A tyrosine on one of the target's helices lay where the two chains of the starting antibody Fv met, touched by loops from both VH and VL. The target was a CHC2-type zinc finger domain-containing protein from Segatella copri.

Target sequence: MDINEIKQVPIVDFLYILGIEPVKHKASGLWYHAPYRNDRNPSLRVSTDKNVWYDYGIARGGDIFNLAGGIHQQQ

Starting Fv: VH: QVQLVQSGAEVKKPGASVKVSCKASGYISIFFRIHWVRQAPGQRLEWMGWINHNFGIIRYSQKFQDRVTITRDTSTTTAYMELSSLRSEDTAVYYCALTLGEDLINFIQIWGQGTMVTVSS VL: DIVMTQSPDSLAVSLGERATINCKSSQSLQRFLSSNNNLAWYQQKPGQPPNLLIYWASTRASGVPDRFSGSGSGTDFTLTISSLQAEDVAVYYCHQTKQLPETFGGGTKVEIK

This is the structural model for those sequences.
């Protein structure tokens, strides 16, 4: 599977495989407690249409690789 | 076809540590995870944790978190579980087990043969 | 933690008769915004590792005979063996993957009457 095929994997499915589910569906997105930090309120939005994420608690976002890297780094 | 082969049986004294290896061979997916699950004699299966092998993402059961360490070696597709400060109640068969993670199938599909760990004075 | 409760603890069934095993979870196992349930059934024969029988509560794993079926959703699940065979003597476990830690039921030992 090449880099472009991995980018097509939905972030929702990637997080689900990791045992991470959203806590609400709002504003055309799925909202999570950010899995890489102590996030008391669901600050991480995943856009299913664009397959990207944005963490409003730290003003950062990205694609599936950025998310996977962040999770790995904080453990 | 995927196979999981574990290291051999161990006999340990209380207070020691044990490290069990689990080598995966055959087809594996990008999202595969290796679980560690133990079973004391006559008892239920008890999940200890898993590692997503390719991304190195680890999750532990809180019960074991202070004594268990899960690691991997990507060059050999091998996972390790180390349990420290062993007690007699840690006597069990320790299984590694695999979830491929394809098609959102988020369940254990393949089990290793098990490794008997005996903790006795 | 999600507690998984199986009943009965043991079950004796005549060859060719129906065996029914129940599993109850302390919380819903339904995936968020999905009909899928995070529930699997395993068979463990003496001296062997477990084998996957059923996943998503009702989907048979490859190679599993069709006499095994799973049903239920939410918190209540059932494994049925429609016509018990001698090789079905084993302990059966339900397992949830909805929430960490993953947890197993206490097991149901099935024997021939």
């Amino acid at each position: 599977m090449d880099i472009n095929e991995i980018k097509q994997v939905p972030i929702v499915d990637f997080l689900y495989i990791l045992g991470i589910e959203p806590v609400k569906h709002k504003a055309s997105g799925l909202w999570y407690h950010a899995p890489y930090r102590n996030d008391r309120n669901p600050s991480l939005r995943v856009s299913t249409d664009k397959n990207v994420w944005y963490d409003y608690g730290i003003a950062r976002g990205g694609d599936i690789f950025n998310l996977a890297g962040g999770i790995h780094q904080q453990q | 076809q995927v196979q999981l082969v574990q290291s051999g049986a161990e006999v340990k004294k209380p207070g020691a540590s044990v490290k069990v290896s689990c080598k995966a061979s055959g087809y594996i997916s990008i999202f595969f995870r290796i679980h560690w699950v133990r079973q004391a004699p006559g008892q239920r299966l008890e999940w200890m944790g898993w590692i997503n092998h390719n991304f190195g993402i680890i999750r532990y059961s809180q019960k074991f978190q202070d004594r268990v360490t899960i690691t991997r070696d990507t060059s050999t597709t091998t996972a390790y579980m180390e349990l420290s400060s062993l007690r007699s109640e840690d006597t069990a068969v320790y299984y590694c087990a695999l979830t491929l993670g394809e098609d959102l199938i988020n369940f254990i599909q393949i089990w290793g043969q098990g490794t008997m760990v005996t903790v006795s004075s | 933690d999600i507690v998984m409760t199986q009943s009965p603890d043991s079950l004796a069934v005549s060859l060719g008769e129906r065996a029914t095993i129940n599993c109850k979870s302390s919380q819903s196992l339904q995936r968020f915004l999905s009909s899928n349930n995070n529930l699997a059934w395993y068979q463990q024969k003496p001296g062997q590792p477990p084998n996957l029988l059923i996943y998503w509560a009702s989907t048979r794993a490859s190679g599993v005979p069709d006499r095994f079926s799973g049903s239920g959703s939410g918190t209540d699940f059932t494994l049925t063996i429609s016509s018990l065979q001698a090789e079905d003597v084993a302990v059966y476990y339900c397992h949830q993957t909805k929430q960490l830690p993953e947890t197993f039921g206490g097991g149901t030992k099935v024997e021939i009457k």

All structures and binding outcomes were computed, and none was measured. Numbering runs sequentially along each chain, and residues without a VH or VL label are the target's. The tyrosine was Y16. Each step was compared with the reference, the best design so far, initially the starting Fv.

Step 1 was VH F55Y/I58V. VH F55 had packed against F14 and A68, and the VH I58 backbone had hydrogen-bonded to Q75. Predicted binding fell far below the reference. No reliable pose emerged. A hydroxyl may suit that nonpolar patch poorly, but the swaps were not separated.

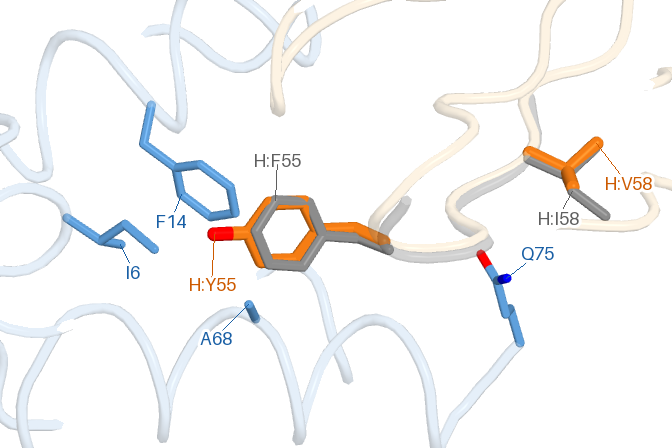
VH F55Y/I58V laid onto the reference pose near I6, F14, A68 and Q75, with old side chains gray, new ones orange and target residues blue. Dashes in these pictures mark polar contacts in a single prediction; only those that persist from model to model count as bonds in the text.

Step 2, VL R31G, replaced an arginine that formed a salt bridge with D13 and lay against Y16. The swap was predicted to be strongly destabilizing for binding. The complex could not be modelled with confidence, plausibly because glycine supplies neither charge nor packing surface.

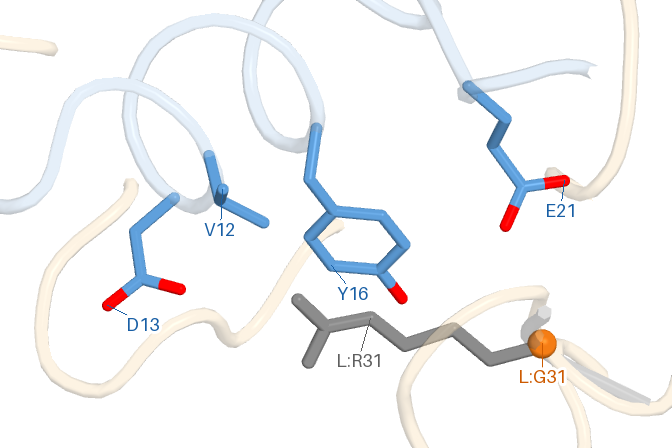
VL R31G laid onto the reference pose near V12, D13, Y16 and E21.

Step 3 was VH I58T with VL F32Q. VH I58 had the backbone bond to Q75, while VL F32 rested on P22, V23 and K24 and bonded to E21 through its backbone. Predicted affinity went sharply down. The pose was uncertain, and loss of the ring's broad surface was one possible cause.

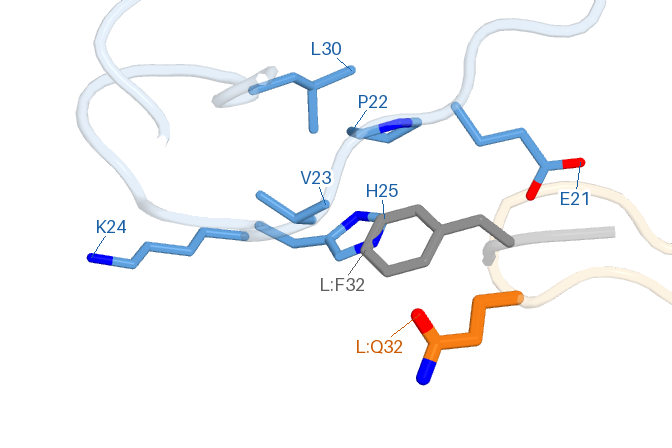
VL F32Q beside E21, P22, V23, K24, H25 and L30.

Step 4, VL R31V, again replaced the partner of D13 and Y16. It yielded a much looser binder in the prediction. No dependable pose was found. Like glycine, valine is short and uncharged, suggesting that the site needed arginine's reach or charge.

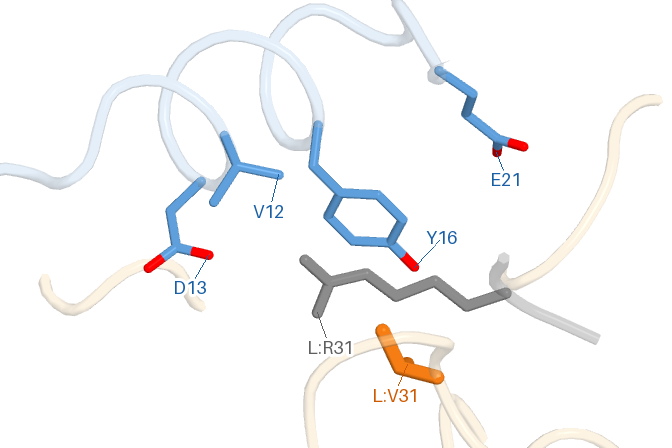
VL R31V beside V12, D13, Y16 and E21.

Step 5 was VH F31Q/N52H. VH F31 had nestled among V9, F14 and I17, and VH N52 had grazed L18. The computed call was strongly unfavorable. The binder's placement was unresolved. A polar amide seemed a poor match for three hydrophobic neighbors, though this step alone could not assign blame.

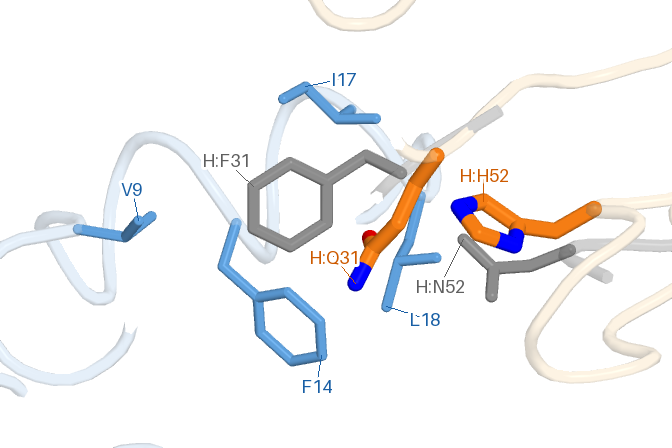
VH F31Q/N52H beside V9, F14, I17 and L18.

Step 6 was VH I57P/G101V. VH I57 had contacted L18 and I71, and VH G101 had only brushed I17. The result was a large loss in predicted binding. There was no trustworthy pose to inspect. Adding proline or removing glycine restricts a backbone, so either loop might have been distorted.

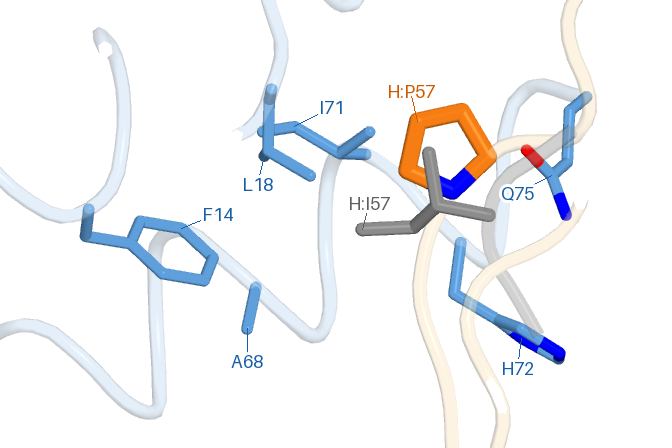
VH I57P laid onto the reference pose near F14, L18, A68, I71, H72 and Q75.

Step 7 combined VH L104F with VL R31K. Both original residues had touched D13 and Y16. The modelled verdict was severely destabilizing for binding. No pose was convincing. Lysine kept the charge without arginine's flat guanidinium group, but the bulkier phenylalanine could equally have been responsible.

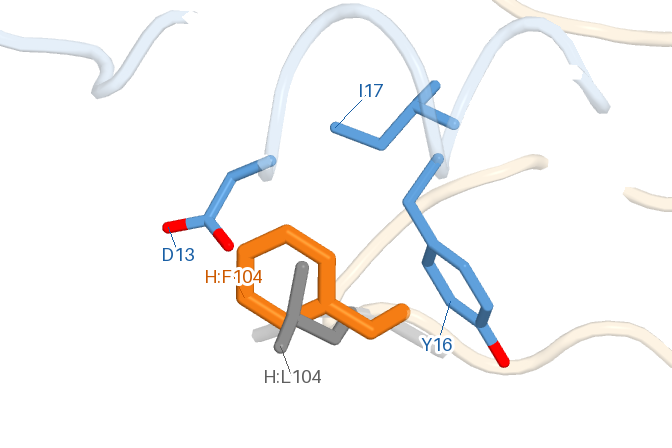
VH L104F beside D13, Y16 and I17.

Step 8 was VH I57Q/R59Y. VH I57 had leaned on L18 and I71, while VH R59 had skimmed I20, I71 and Q75. Expected affinity dropped steeply. The geometry remained unsettled. As in step 6, a hydrophobic contact from isoleucine was given up, again alongside another swap.

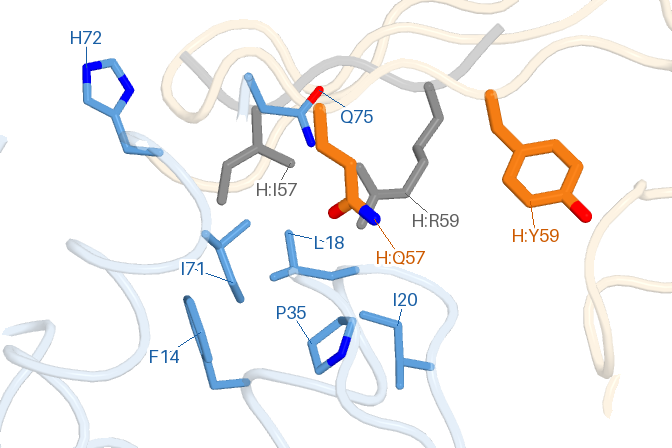
VH I57Q/R59Y beside F14, L18, I20, P35, I71, H72 and Q75.

Step 9 was VH N52H alone, at the asparagine that grazed L18. It gave a binder predicted to be about equivalent to the reference, and was not kept. The histidine packed against L18, and VH I58 added packing with Q75. This tolerance pointed to VH F31Q as the likelier cause of the loss in step 5.

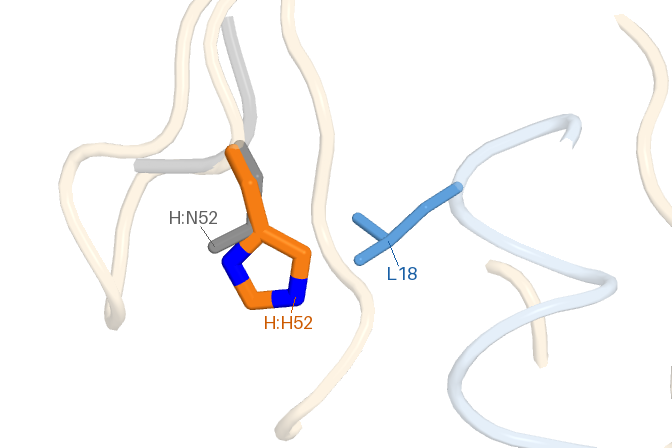
VH N52H beside L18.

Step 10 was VH N54Y/G56N. VH N54 had no lasting target contact, and the VH G56 backbone had bonded to Q75. The prediction was favorable, and the variant became the reference. VH Y54 now met H72, and VH N56 packed against Q75. VH Y27 gained a hydrogen bond to the M1 backbone and VH F55 reached L18, while some contacts lapsed, including VH F31 with V9 and VH I57 with I71. The larger side chains may have covered more of the target's C-terminal end, but neither could be credited alone.

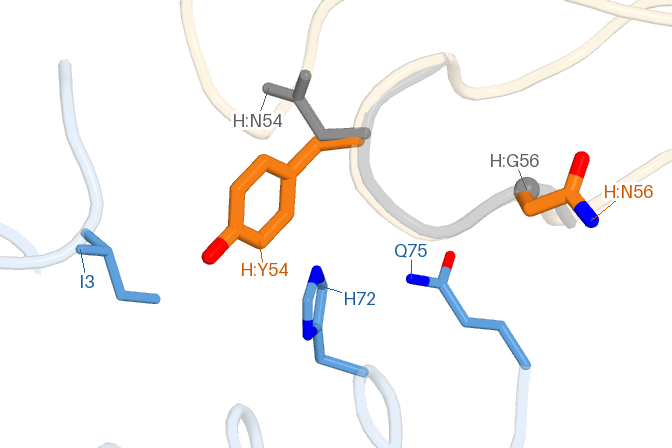
VH N54Y/G56N near I3, H72 and Q75, with the previous binder laid onto the new pose.

Step 11 was VH R33Y/L104F. VH R33 had hydrogen-bonded to the I17 backbone, and VH L104 had rested on D13. Modelled binding was far weaker than for the reference. The pose shifted, with VH Y33 against I17 and L18 and VH F104 against V9, D13 and I17. The new packing apparently did not offset the loss of the arginine's bond and the VH Y54 contact with H72.

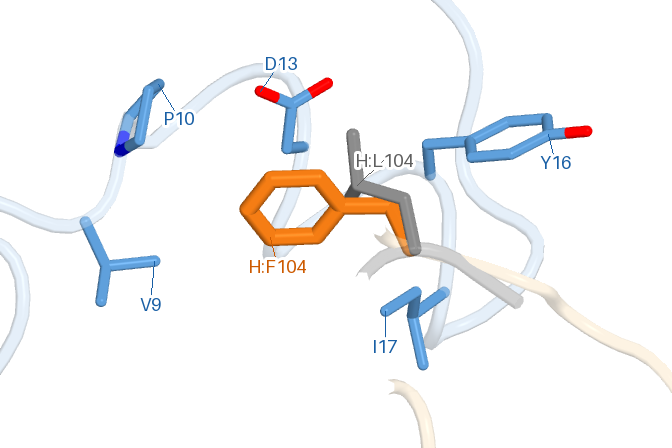
VH L104F beside V9, P10, D13, Y16 and I17.

Step 12, VL S35G, changed a CDR-L1 serine with no persistent target contact. It was predicted to stabilize binding and was carried forward. The glycine made no steady contact either, but VL L33 gained one with L30. Extra backbone freedom may have let the loop settle against the target.

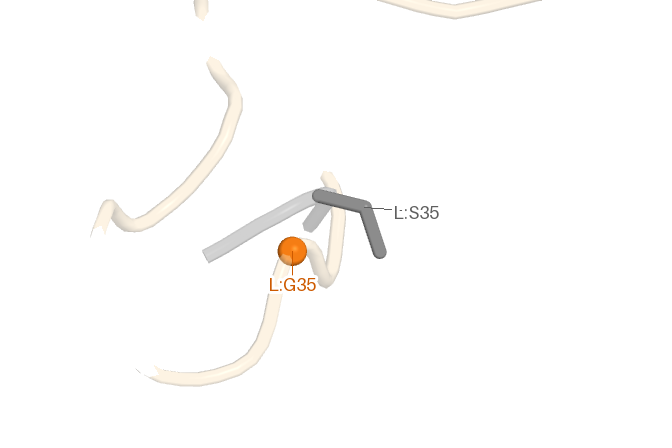
VL S35G, with no target residue close enough to be drawn.

Step 13 paired VH R59A with VL L33Y. VH R59 had lightly touched G19 and I20, and VL L33 had packed against V12 and L30. Predicted affinity stayed about flat, so the reference stood. The alanine made no regular contact, and the tyrosine kept both partners. In a shifted pose, VH I30 and VH F31 gained packing around V9 while contacts with M1 were lost, perhaps an even trade.

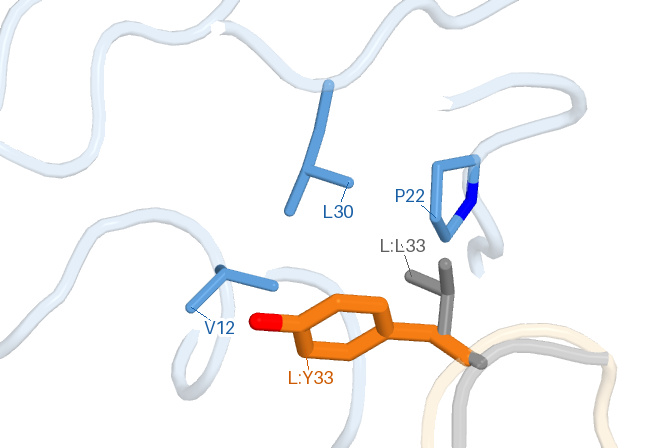
VL L33Y near V12, P22 and L30, with the reference laid onto the new pose.

Step 14 was VH F55M with VL F32N. VH F55 had been surrounded by F14, L18, A68, I71 and H72, and VL F32 had lain against H25. The pair yielded a far looser predicted binder. The pose moved, leaving VH M55 on F14, F65 and A68 and VL N32 only just reaching E21. Removing two aromatic rings probably cost packing, in unknown shares.

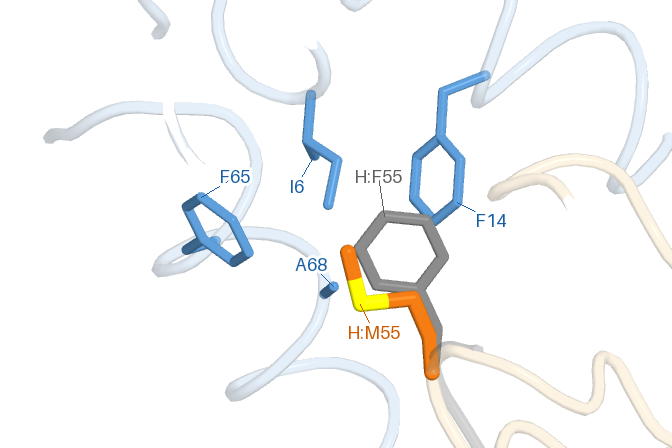
VH F55M near I6, F14, F65 and A68, with the reference laid onto the new pose.

Step 15 was VH N52H/R59T. The old residues had made only glancing contacts, VH N52 with L18 and VH R59 with G19 and I20. The computed call was favorable, and this became the reference. VH H52 packed against L18, while VH T59 had no steady partner. The binder shifted, giving up M1 contacts as VH I30 met I6, VH F31 met V9 and VH R33 packed on I17. Histidine alone had been neutral in the starting design, so the gain may have depended on the threonine or the intervening swaps.

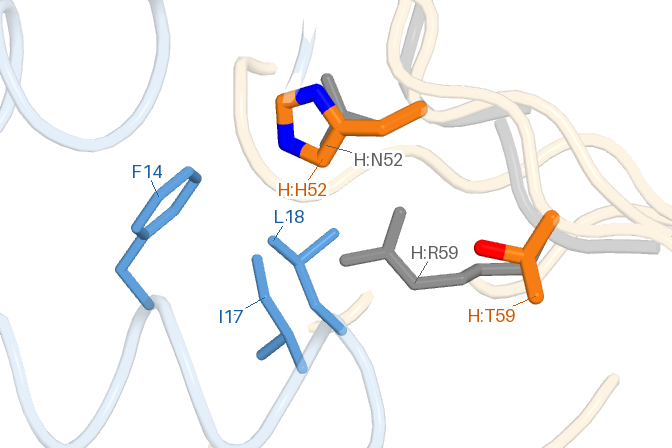
VH N52H/R59T near F14, I17 and L18, with the previous binder laid onto the new pose.

Step 16, VH D103G/F107L, changed two CDR-H3 residues with no sustained target contact. The result was a large predicted loss. The replacements also lacked steady contacts, but VH W50 lost I17, VH F55 lost F65, and VH N56 bonded to H72 through its backbone instead. The contacts did not clearly explain so large a fall; the original residues may have supported the loop's shape.

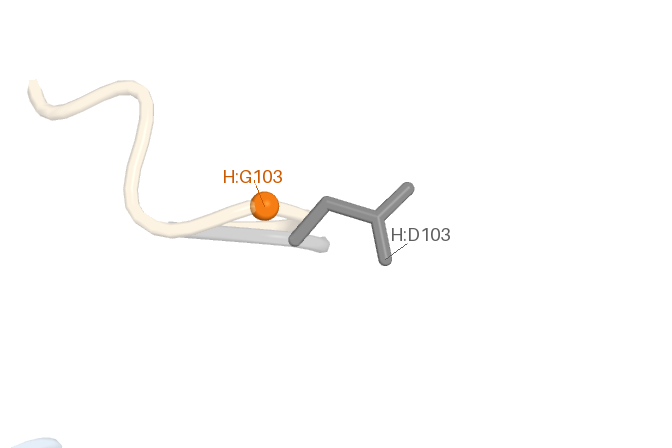
VH D103G, with no target residue close enough to be drawn.

Step 17 was VH R33Y alone, at the arginine that packed against I17 and bonded to its backbone. The predicted verdict was strongly destabilizing for binding. The tyrosine kept both interactions, yet VH W50 lost I17 and the salt bridge between VL R31 and D13 disappeared. Together with step 11, this suggested that a rigid ring here disturbed the surrounding interface.

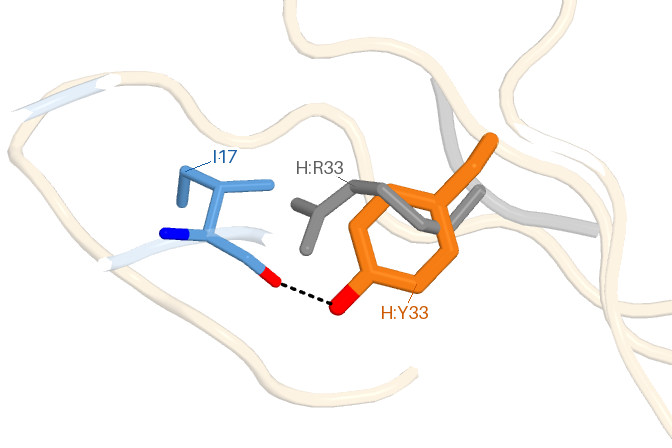
VH R33Y beside I17.

The best design overall came from step 15 and carried VH N52H/N54Y/G56N/R59T and VL S35G. Its predicted binding was far better than that of the starting Fv, with a confidently modelled interface.

Final Fv: VH: QVQLVQSGAEVKKPGASVKVSCKASGYISIFFRIHWVRQAPGQRLEWMGWIHHYFNIITYSQKFQDRVTITRDTSTTTAYMELSSLRSEDTAVYYCALTLGEDLINFIQIWGQGTMVTVSS VL: DIVMTQSPDSLAVSLGERATINCKSSQSLQRFLSGNNNLAWYQQKPGQPPNLLIYWASTRASGVPDRFSGSGSGTDFTLTISSLQAEDVAVYYCHQTKQLPETFGGGTKVEIK

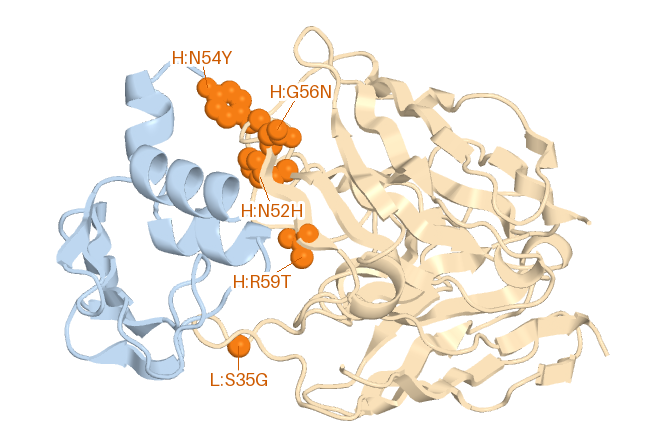
The final complex, with the target pale blue, the binder pale orange and side chains that differ from the start as orange spheres.

The predictions favored a binder that gripped the helix bearing D13, Y16 and I17 with both chains. The clearest preferences, backed by single swaps, were arginine at VL 31, for D13 and Y16, and arginine at VH 33, for I17. VH L104, VH N106 and VL N38 completed the contacts around Y16.

Hydrophobic and aromatic side chains covered the flanks: VH F31 on V9, VH W50 on I17 and L18, VH F55 on F14, F65 and A68, VH I57 on A68, I71 and H72, and VL F32 on P22, K24 and H25. At the edges, the favored design had VH Y54 on I6, VH N56 hydrogen-bonded to H72, VL K98 paired with E21 and a flexible glycine at VL 35, while VH 59 did not need its arginine.

The predictions argued against short uncharged residues at VL 31 and tyrosine at VH 33. On weaker evidence from paired swaps, they also disfavored replacing VH F31, VH F55, VH I57 or VL F32, putting phenylalanine at VH 104, and trimming CDR-H3 residues merely because they did not touch the target.